# Mutating a minibinder against holo-ACP synthase

The binder covers an exposed sheet on holo-ACP synthase from Cellulomonadaceae, a surface of valines, leucine and isoleucine bordered by serines and charged side chains. Two of its helices lie across the strands, and its N-terminal loop runs along one edge.

Target: MLVRPDTERSGAPAAPIRSGTGFGSLAVGVDVVAITRFEHLCALRGADLVARVFTPHEVATCRGDTARLAARFAAKEAVAKALGSGIGQVSWREIEVRTGVAGGPGLLLTGAARDRARAAGLEDWAVSLSHDADRAVAVVIARTSASHLGGREETP

Starting binder: MKKLDPLDEKEKEELIKKFLKVRSKLFDEYVEEDNGSIEANKSVFKRVKKKFINVLDQFGMDDDAFESAVAELKRRLRRR

A model of the two together, with the target as the first chain:
């Protein structure tokens, strides 16, 4: 899963995430990116790759640090996994890592990415990411809206 | 703004189950691919867990609550 080629446009082999069931649910996405492999890809494909994957704000925030870019790449992959599909029908730039209100990372979904999240009933998104010398990691959790959670699963 | 509505008990249980499943898949893939660095793999898994806990904090679930929920779920999943 985490080291799969990024050639698939649909059917990413992520952990199954239930969507559209009408019950309260959570979606979880996790991705790990080998930084040296990411750096090699950037060297081969140059600025065109970076511009296709990252928003100008993400590029400016990372200031050319490929490990920080790799972490944001991991976050985008984690969102795709949480949505139950690969990036396929959405642009990488439509999943943007931004600085949140408390100063930590947050997610801004736009365009087709937002439409897919809405279709899945996933409204509240949270992200955390980091890296060391070797690996970048990202975890995302998405939760159905309060209207979908108002009837929460009953156990009686 | 990062403070979201707290998770209820069913949401907590579902989340822990999903995390454990994802962690198991991640462990299997890393053991198979990275033949030279058991310590690096352990570091990745510690980091993934820490990031998961950091995200949970945005839903009002701190480290102690997370660890308690994991222990409770593991106990309930064992045979009676």
């Amino acid at each position: 899963m985490l080291v799969r080629p990024d050639t698939e446009r649909s059917g990413a082999p992520a952990a199954p995430i239930r969507s559209g069931t009408g019950f309260g649910s959570l979606a979880v996405g996790v991705d790990v990116v080998a930084i040296t492999r990411f750096e090699h890809l950037c060297a081969l494909r140059g600025a065109d790759l970076v511009a296709r994957v990252f928003t100008p704000h993400e590029v400016a925030t990372c200031r050319g640090d490929t490990a920080r870019l790799a972490a944001r790449f991991a976050a985008k992959e984690a969102v795709a996994k949480a949505l139950g599909s690969g990036i396929g029908q959405v642009s990488w730039r439509e999943i943007e890592v931004r600085t949140g209100v408390a100063g930590g990372p947050g997610l801004l979904l736009t365009g087709a990415a937002r439409d897919r999240a809405r279709a899945a009933g996933l409204e509240d998104w949270a992200v955390s990411l980091s890296h060391d010398a070797d690996r970048a990691v990202a975890v995302v959790i998405a939760r159905t809206s309060a209207s979908h959670l108002g009837g929460r699963e009953e156990t009686p | 703004m990062k403070k979201l509505d707290p998770l209820d008990e069913k949401e907590k249980e579902e989340l822990i189950k999903k995390f454990l499943k994802v962690r198991s898949k991640l462990f299997d893939e890393y053991v198979e691919e990275d033949n030279g660095s058991i310590e690096a793999n352990k570091s990745v898994f510690k980091r993934v867990k820490k990031k998961f806990i950091n995200v949970l904090d945005q839903f009002g679930m701190d480290d102690d609550a997370f660890e308690s929920a994991v222990a409770e779920l593991k106990r309930r999943l064992r045979r009676r």

All structures and binding effects here come from a prediction model, not from experiments. Each candidate is compared with the template, meaning the best design so far, and mutations are always in the binder.

## V44→D/Q58→V

Predicted affinity falls. On helix 2, D44 trades hydrophobic contact with target V32 for a salt bridge to target R135, while binder D34 loses its own bridge to that arginine. V58 cannot keep glutamine's hydrogen bond to the target V127 backbone.

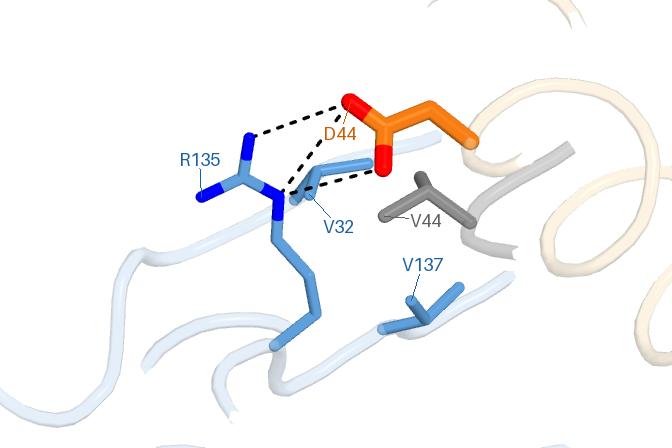
V44→D beside target V32, R135 and V137, with the old side chain gray, the new one orange and target residues blue. Throughout, dashed lines are the polar contacts of just the one model drawn; only those that persist from model to model count as bonds in the text.

## V44→T/F52→W

This pair is predicted to bind worse. T44 adds a hydrogen bond to target R135, and the larger W52 reaches target V30. The pose shifts, however, and binder Y30 stops packing against that arginine, so the additions may come at the expense of fit.

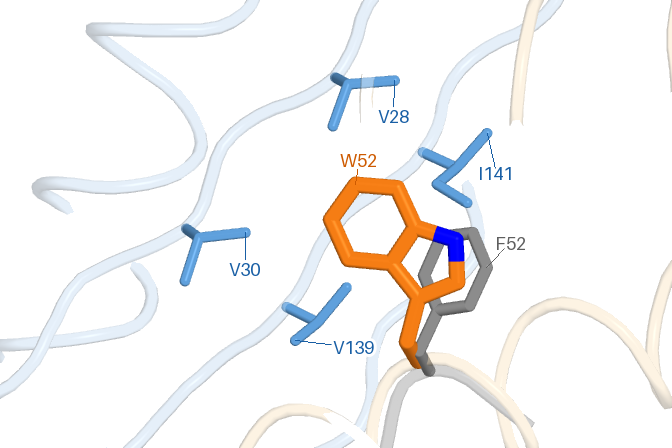
F52→W with target V28, V30, V139 and I141.

## L7→E/E14→V

Predicted affinity drops sharply, and no reliable pose emerges. In the template, loop residue L7 rests on target L26 and helix 1's E14 on target S25. A charge may be unwelcome against that leucine.

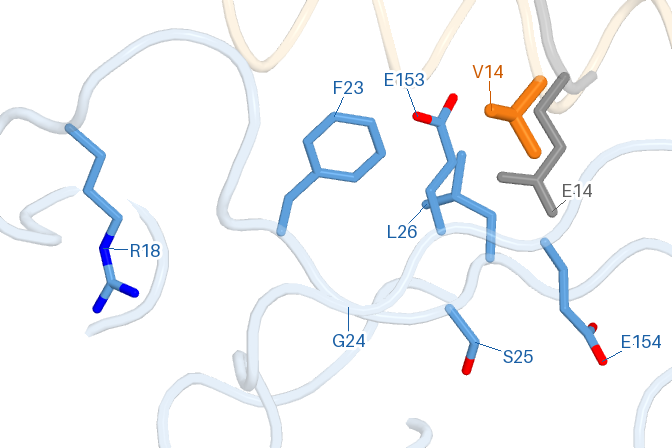
E14→V near target F23, G24, S25 and L26.

## L7→E/E29→I

Predicted affinity is far lower, again without a dependable pose. Binder E29 has no stable target contact to lose, which casts suspicion on the recurring L7→E.

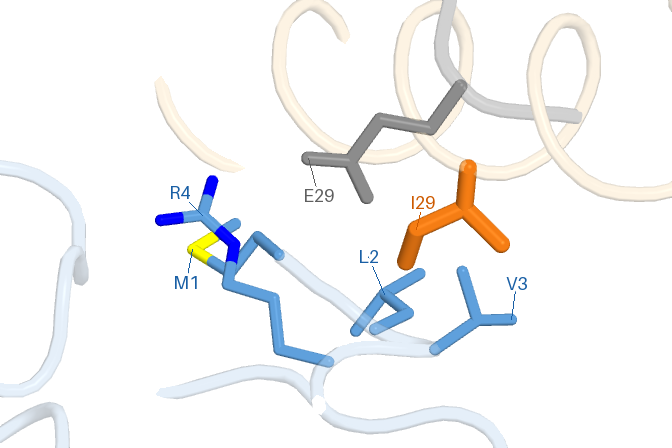
E29→I, overlaid on the earlier pose, near target M1, L2, V3 and R4.

## L4→M/E33→Q/S43→T/K51→Y

These mutations are predicted to diminish binding. Y51 on helix 2 hydrogen-bonds to target S130 but gives up lysine's contact with target L129. M4 leaves target D124, and Q33 and T43 offer little contact. Looser packing in the shifted pose is a plausible cause.

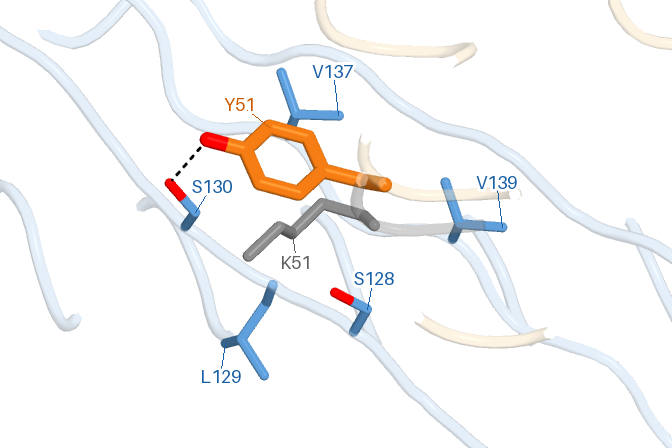
K51→Y over target S128, L129, S130, V137 and V139.

## L7→F/E14→I/K25→E/Y30→L

Predicted affinity falls steeply. Three of the replaced residues touch the target, including Y30, which hydrogen-bonds to target R135. With no trustworthy pose, the loss cannot be traced to any one of them.

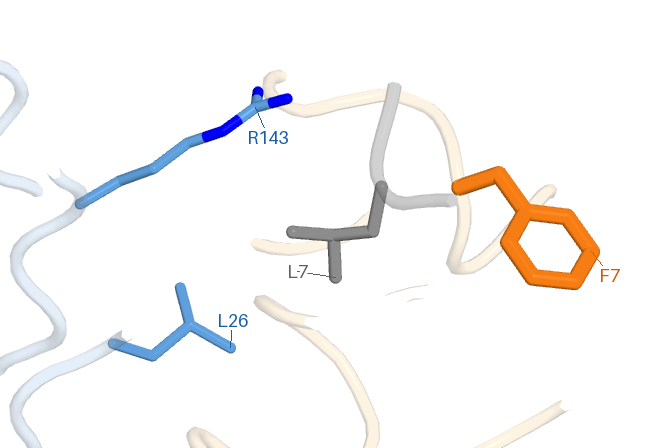
L7→F, overlaid on the earlier pose, beside target L26 and R143.

## P6→N/E11→S/D34→E/K51→D

The candidate is predicted to bind much worse. Target R143 loses its salt bridge to binder E11 and its hydrogen bonds with the backbone at binder positions 5 and 6, probably loosening that end. E34 keeps the bridge to target R135. The short D51 hydrogen-bonds to target S128 and S130 but covers less of the sheet.

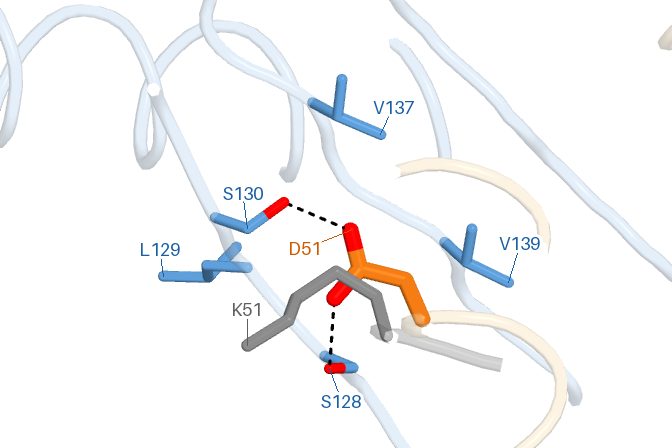
K51→D with target S128, L129, S130, V137 and V139.

## D5→K/K18→A

Predicted affinity rises, and this becomes the template. K5 keeps the backbone hydrogen bond to target R143. On helix 1, A18 still touches target V28 but no longer target L26. The pose shifts and sheds contacts, including binder D34's salt bridge, so contacts alone do not explain the gain. Removing a lysine from a hydrophobic surface may help.

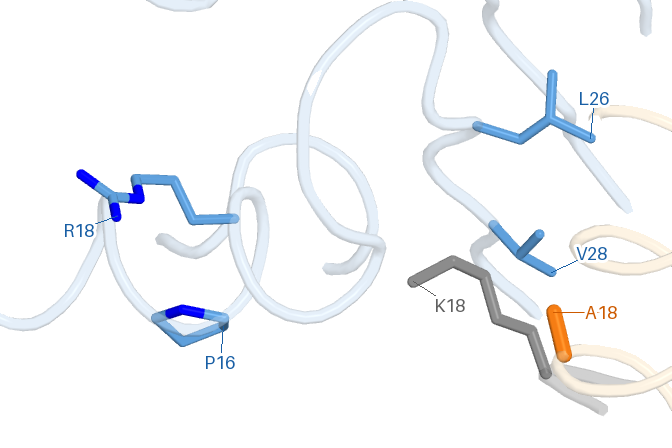
K18→A near target P16, R18, L26 and V28.

## M1→Y/E11→D/E14→K

Predicted affinity is much lower, with no credible pose. Binder M1 and E14 only graze the target, whereas E11 pairs with target R143. Aspartate keeps the charge but may lack the reach.

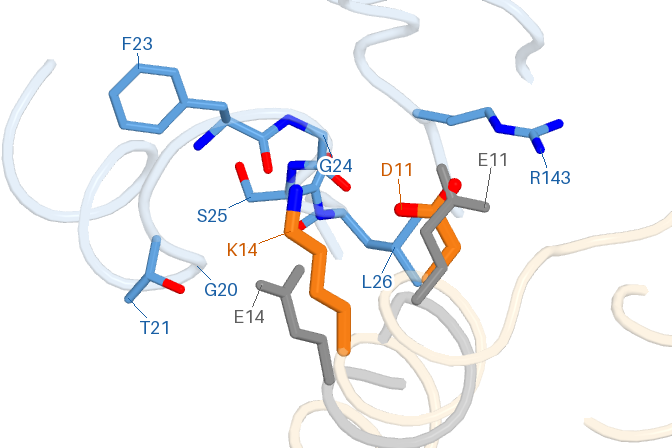
E14→K and E11→D, overlaid on the earlier pose, near target S25, L26 and R143.

## L4→N/L7→P/R47→K/K51→R

This set is predicted to bind worse. K47 keeps the salt bridge to target D132 but loses arginine's hydrogen bond to target S130. R51 bonds to target S128 while binder N54 lets go of it. In the loop, P7 remains peripheral and the polar N4 loses leucine's packing on target D124.

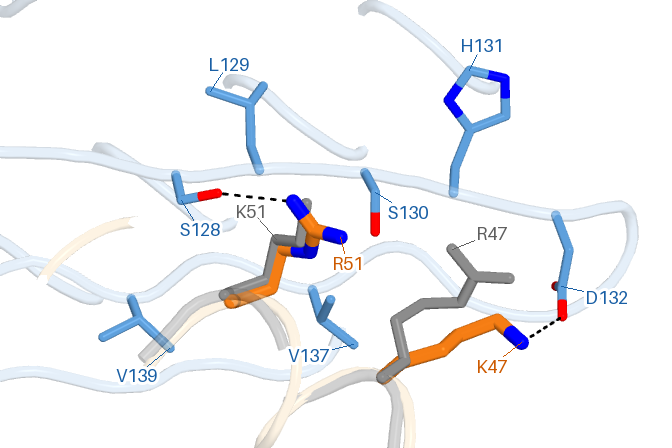
K51→R and R47→K along target S128, S130, D132 and V137.

## L4→E/K21→L

Predicted affinity is lower. E4 sits close to target D124, where like charges probably repel, and L21 makes no lasting contact. Binder D34 regains its salt bridge, but binder F52 slips off target I141.

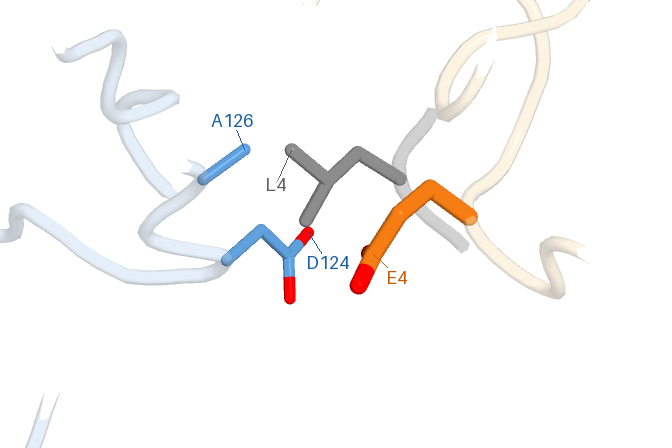
L4→E beside target D124 and A126.

## L4→F/F52→Y/N54→E/L77→M

Together these are predicted to boost binding, and all four are carried forward. F4 extends the loop's packing from target D124 to A126. Y52 stays on target V28, V139 and I141 while leaving V30, E54 preserves the hydrogen bond to target S128, and M77 is off the interface. Binder L56 also settles onto target I141, so better hydrophobic coverage may be responsible.

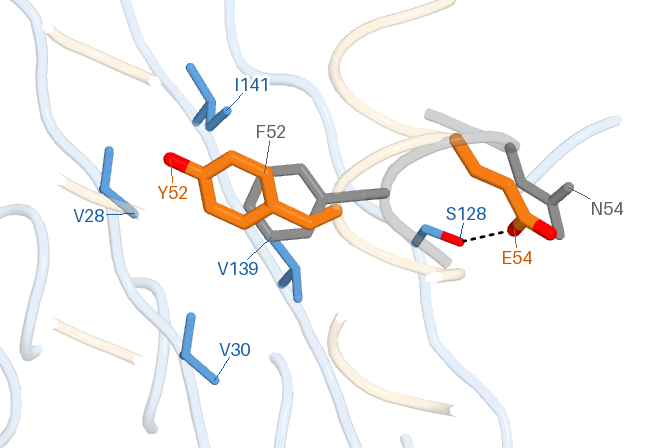
F52→Y and N54→E with target V28, V30, S128, V139 and I141.

## K21→I/Y30→L/R80→Q

Predicted affinity is higher, making this the new template. Neither I21 nor Q80 holds the target, and L30 gives up tyrosine's packing on target V32. Any benefit looks indirect: binder K3 now packs against and hydrogen-bonds to target G103, and binder S43 bonds to target D132.

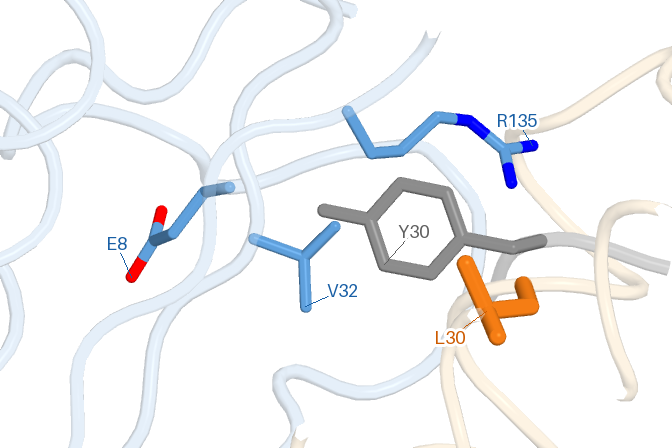
Y30→L near target E8, V32 and R135.

## K25→E/S37→D/K51→H

Predicted affinity declines. H51 hydrogen-bonds to target S128 and S130 and adds packing on target V137, while E25 and D37 contribute little contact. Binder K3 and S43 lose their newly gained interactions, which may outweigh those additions.

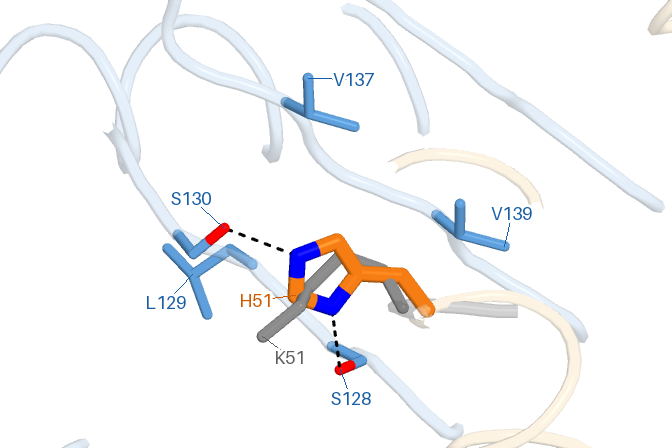
K51→H against target S128, L129, S130, V137 and V139.

## E14→I/V22→I/K51→H

Predicted affinity is essentially unchanged, and the template stays. On helix 1, I14 keeps the contact with target L26, and I22 spreads from target V30 to I17 and V28. H51 again bonds to both serines, but binder K3 loses its bond to target G103. Gains and losses may cancel.

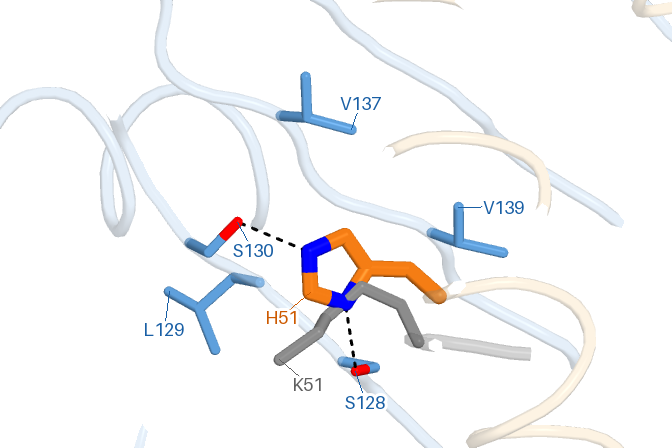
K51→H with target S128, S130 and their neighbors L129, V137 and V139.

## K3→W/E11→W/Q58→D

The model predicts far worse binding and finds no convincing pose. The template uses K3 to bond to the target G103 and P105 backbone, E11 to pair with target R143, and Q58 to reach the target V127 backbone. Bulky rings and a short acid are probably poor substitutes.

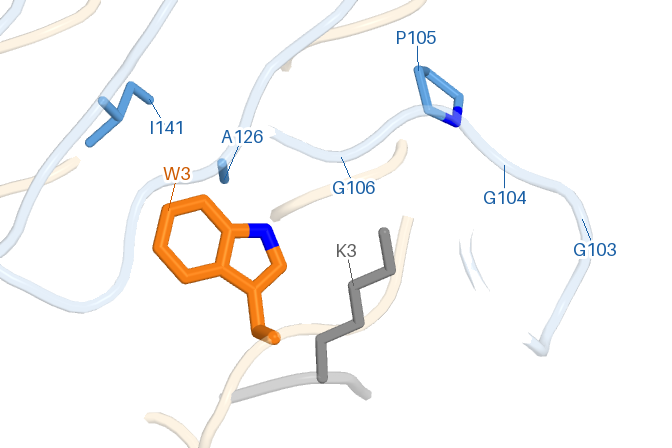
K3→W near target G103, G104, P105 and G106.

## F4→Y/P6→T/L7→I

Predicted affinity falls a long way. Y4 adds a hydrogen bond to the target W125 backbone, and I7 stays peripheral, but T6 loses the backbone bond to target R143. Binder K3 also releases target G103, suggesting that proline's rigidity helps position the loop.

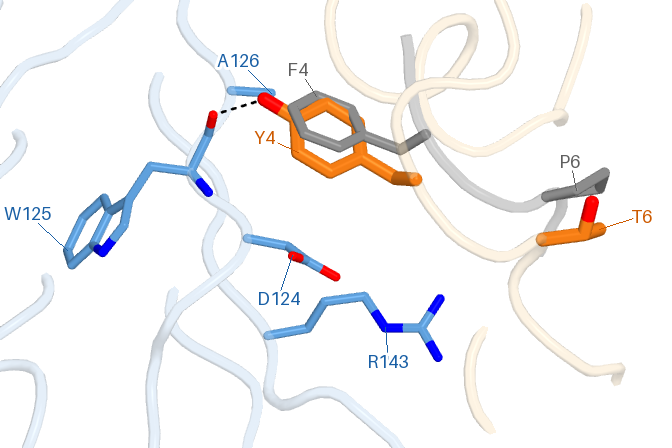
F4→Y and P6→T beside target D124, W125, A126 and R143.

## E29→I/S43→H/V55→S

These are predicted to diminish binding greatly. On helix 2, V55 covers target A126 through S128, V139 and I141. S55 keeps only the I141 packing and bonds to target S128, which binder E54 releases. H43 loses the bond to target D132. I29's new contact with target A14 apparently cannot compensate.

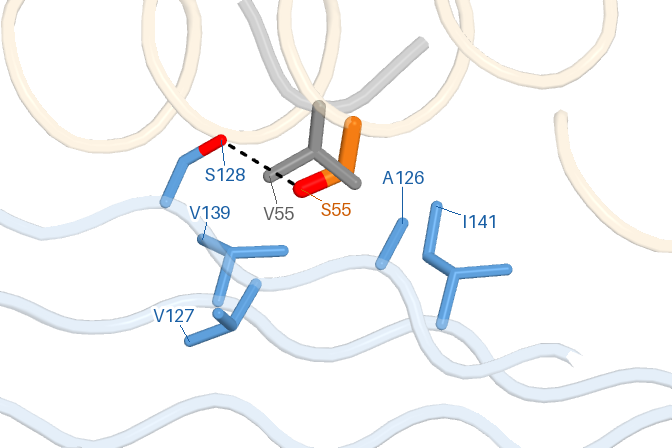
V55→S over target A126, V127, S128, V139 and I141.

## What the predictions favor

The best design comes from the K21→I/Y30→L/R80→Q candidate and also carries D5→K/K18→A and L4→F/F52→Y/N54→E/L77→M. It is predicted to bind far better than the start.

Final binder: MKKFKPLDEKEKEELIKAFLIVRSKLFDELVEEDNGSIEANKSVFKRVKKKYIEVLDQFGMDDDAFESAVAELKRRMRRQ

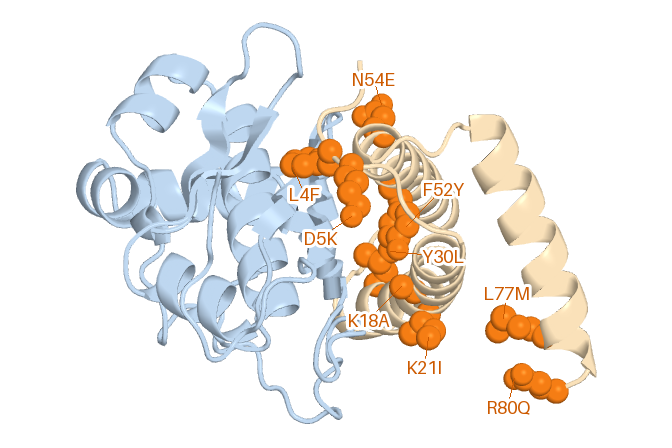
The final complex, with the target pale blue, the binder pale orange and side chains that differ from the start as orange spheres.

Since no mutation is tested alone, preferences at single positions are inferences. The predictions favor a hydrophobic center on the target's sheet, supplied by binder L15, V22, L26, V44, V48, V55 and L56 and the aromatic Y52 and F59. Binder K51 lies along target S128 to S130, and histidine appears tolerable there in one combination.

Around that center, the favored polar groups match their neighbors: binder E11 with target R143, binder R47 and S43 with target D132, and binder E54 and Q58 with the strand carrying target V127 and S128. In the binder's loop, the predictions favor K3 reaching the target backbone, a hydrophobic ring at position 4 and proline at 6.

They argue against an acid at binder position 4 or 7, polar replacements for V44 or V55, and changing E11. An extra hydrogen bond is no reason to expect tighter binding if it costs packing or disturbs the loop.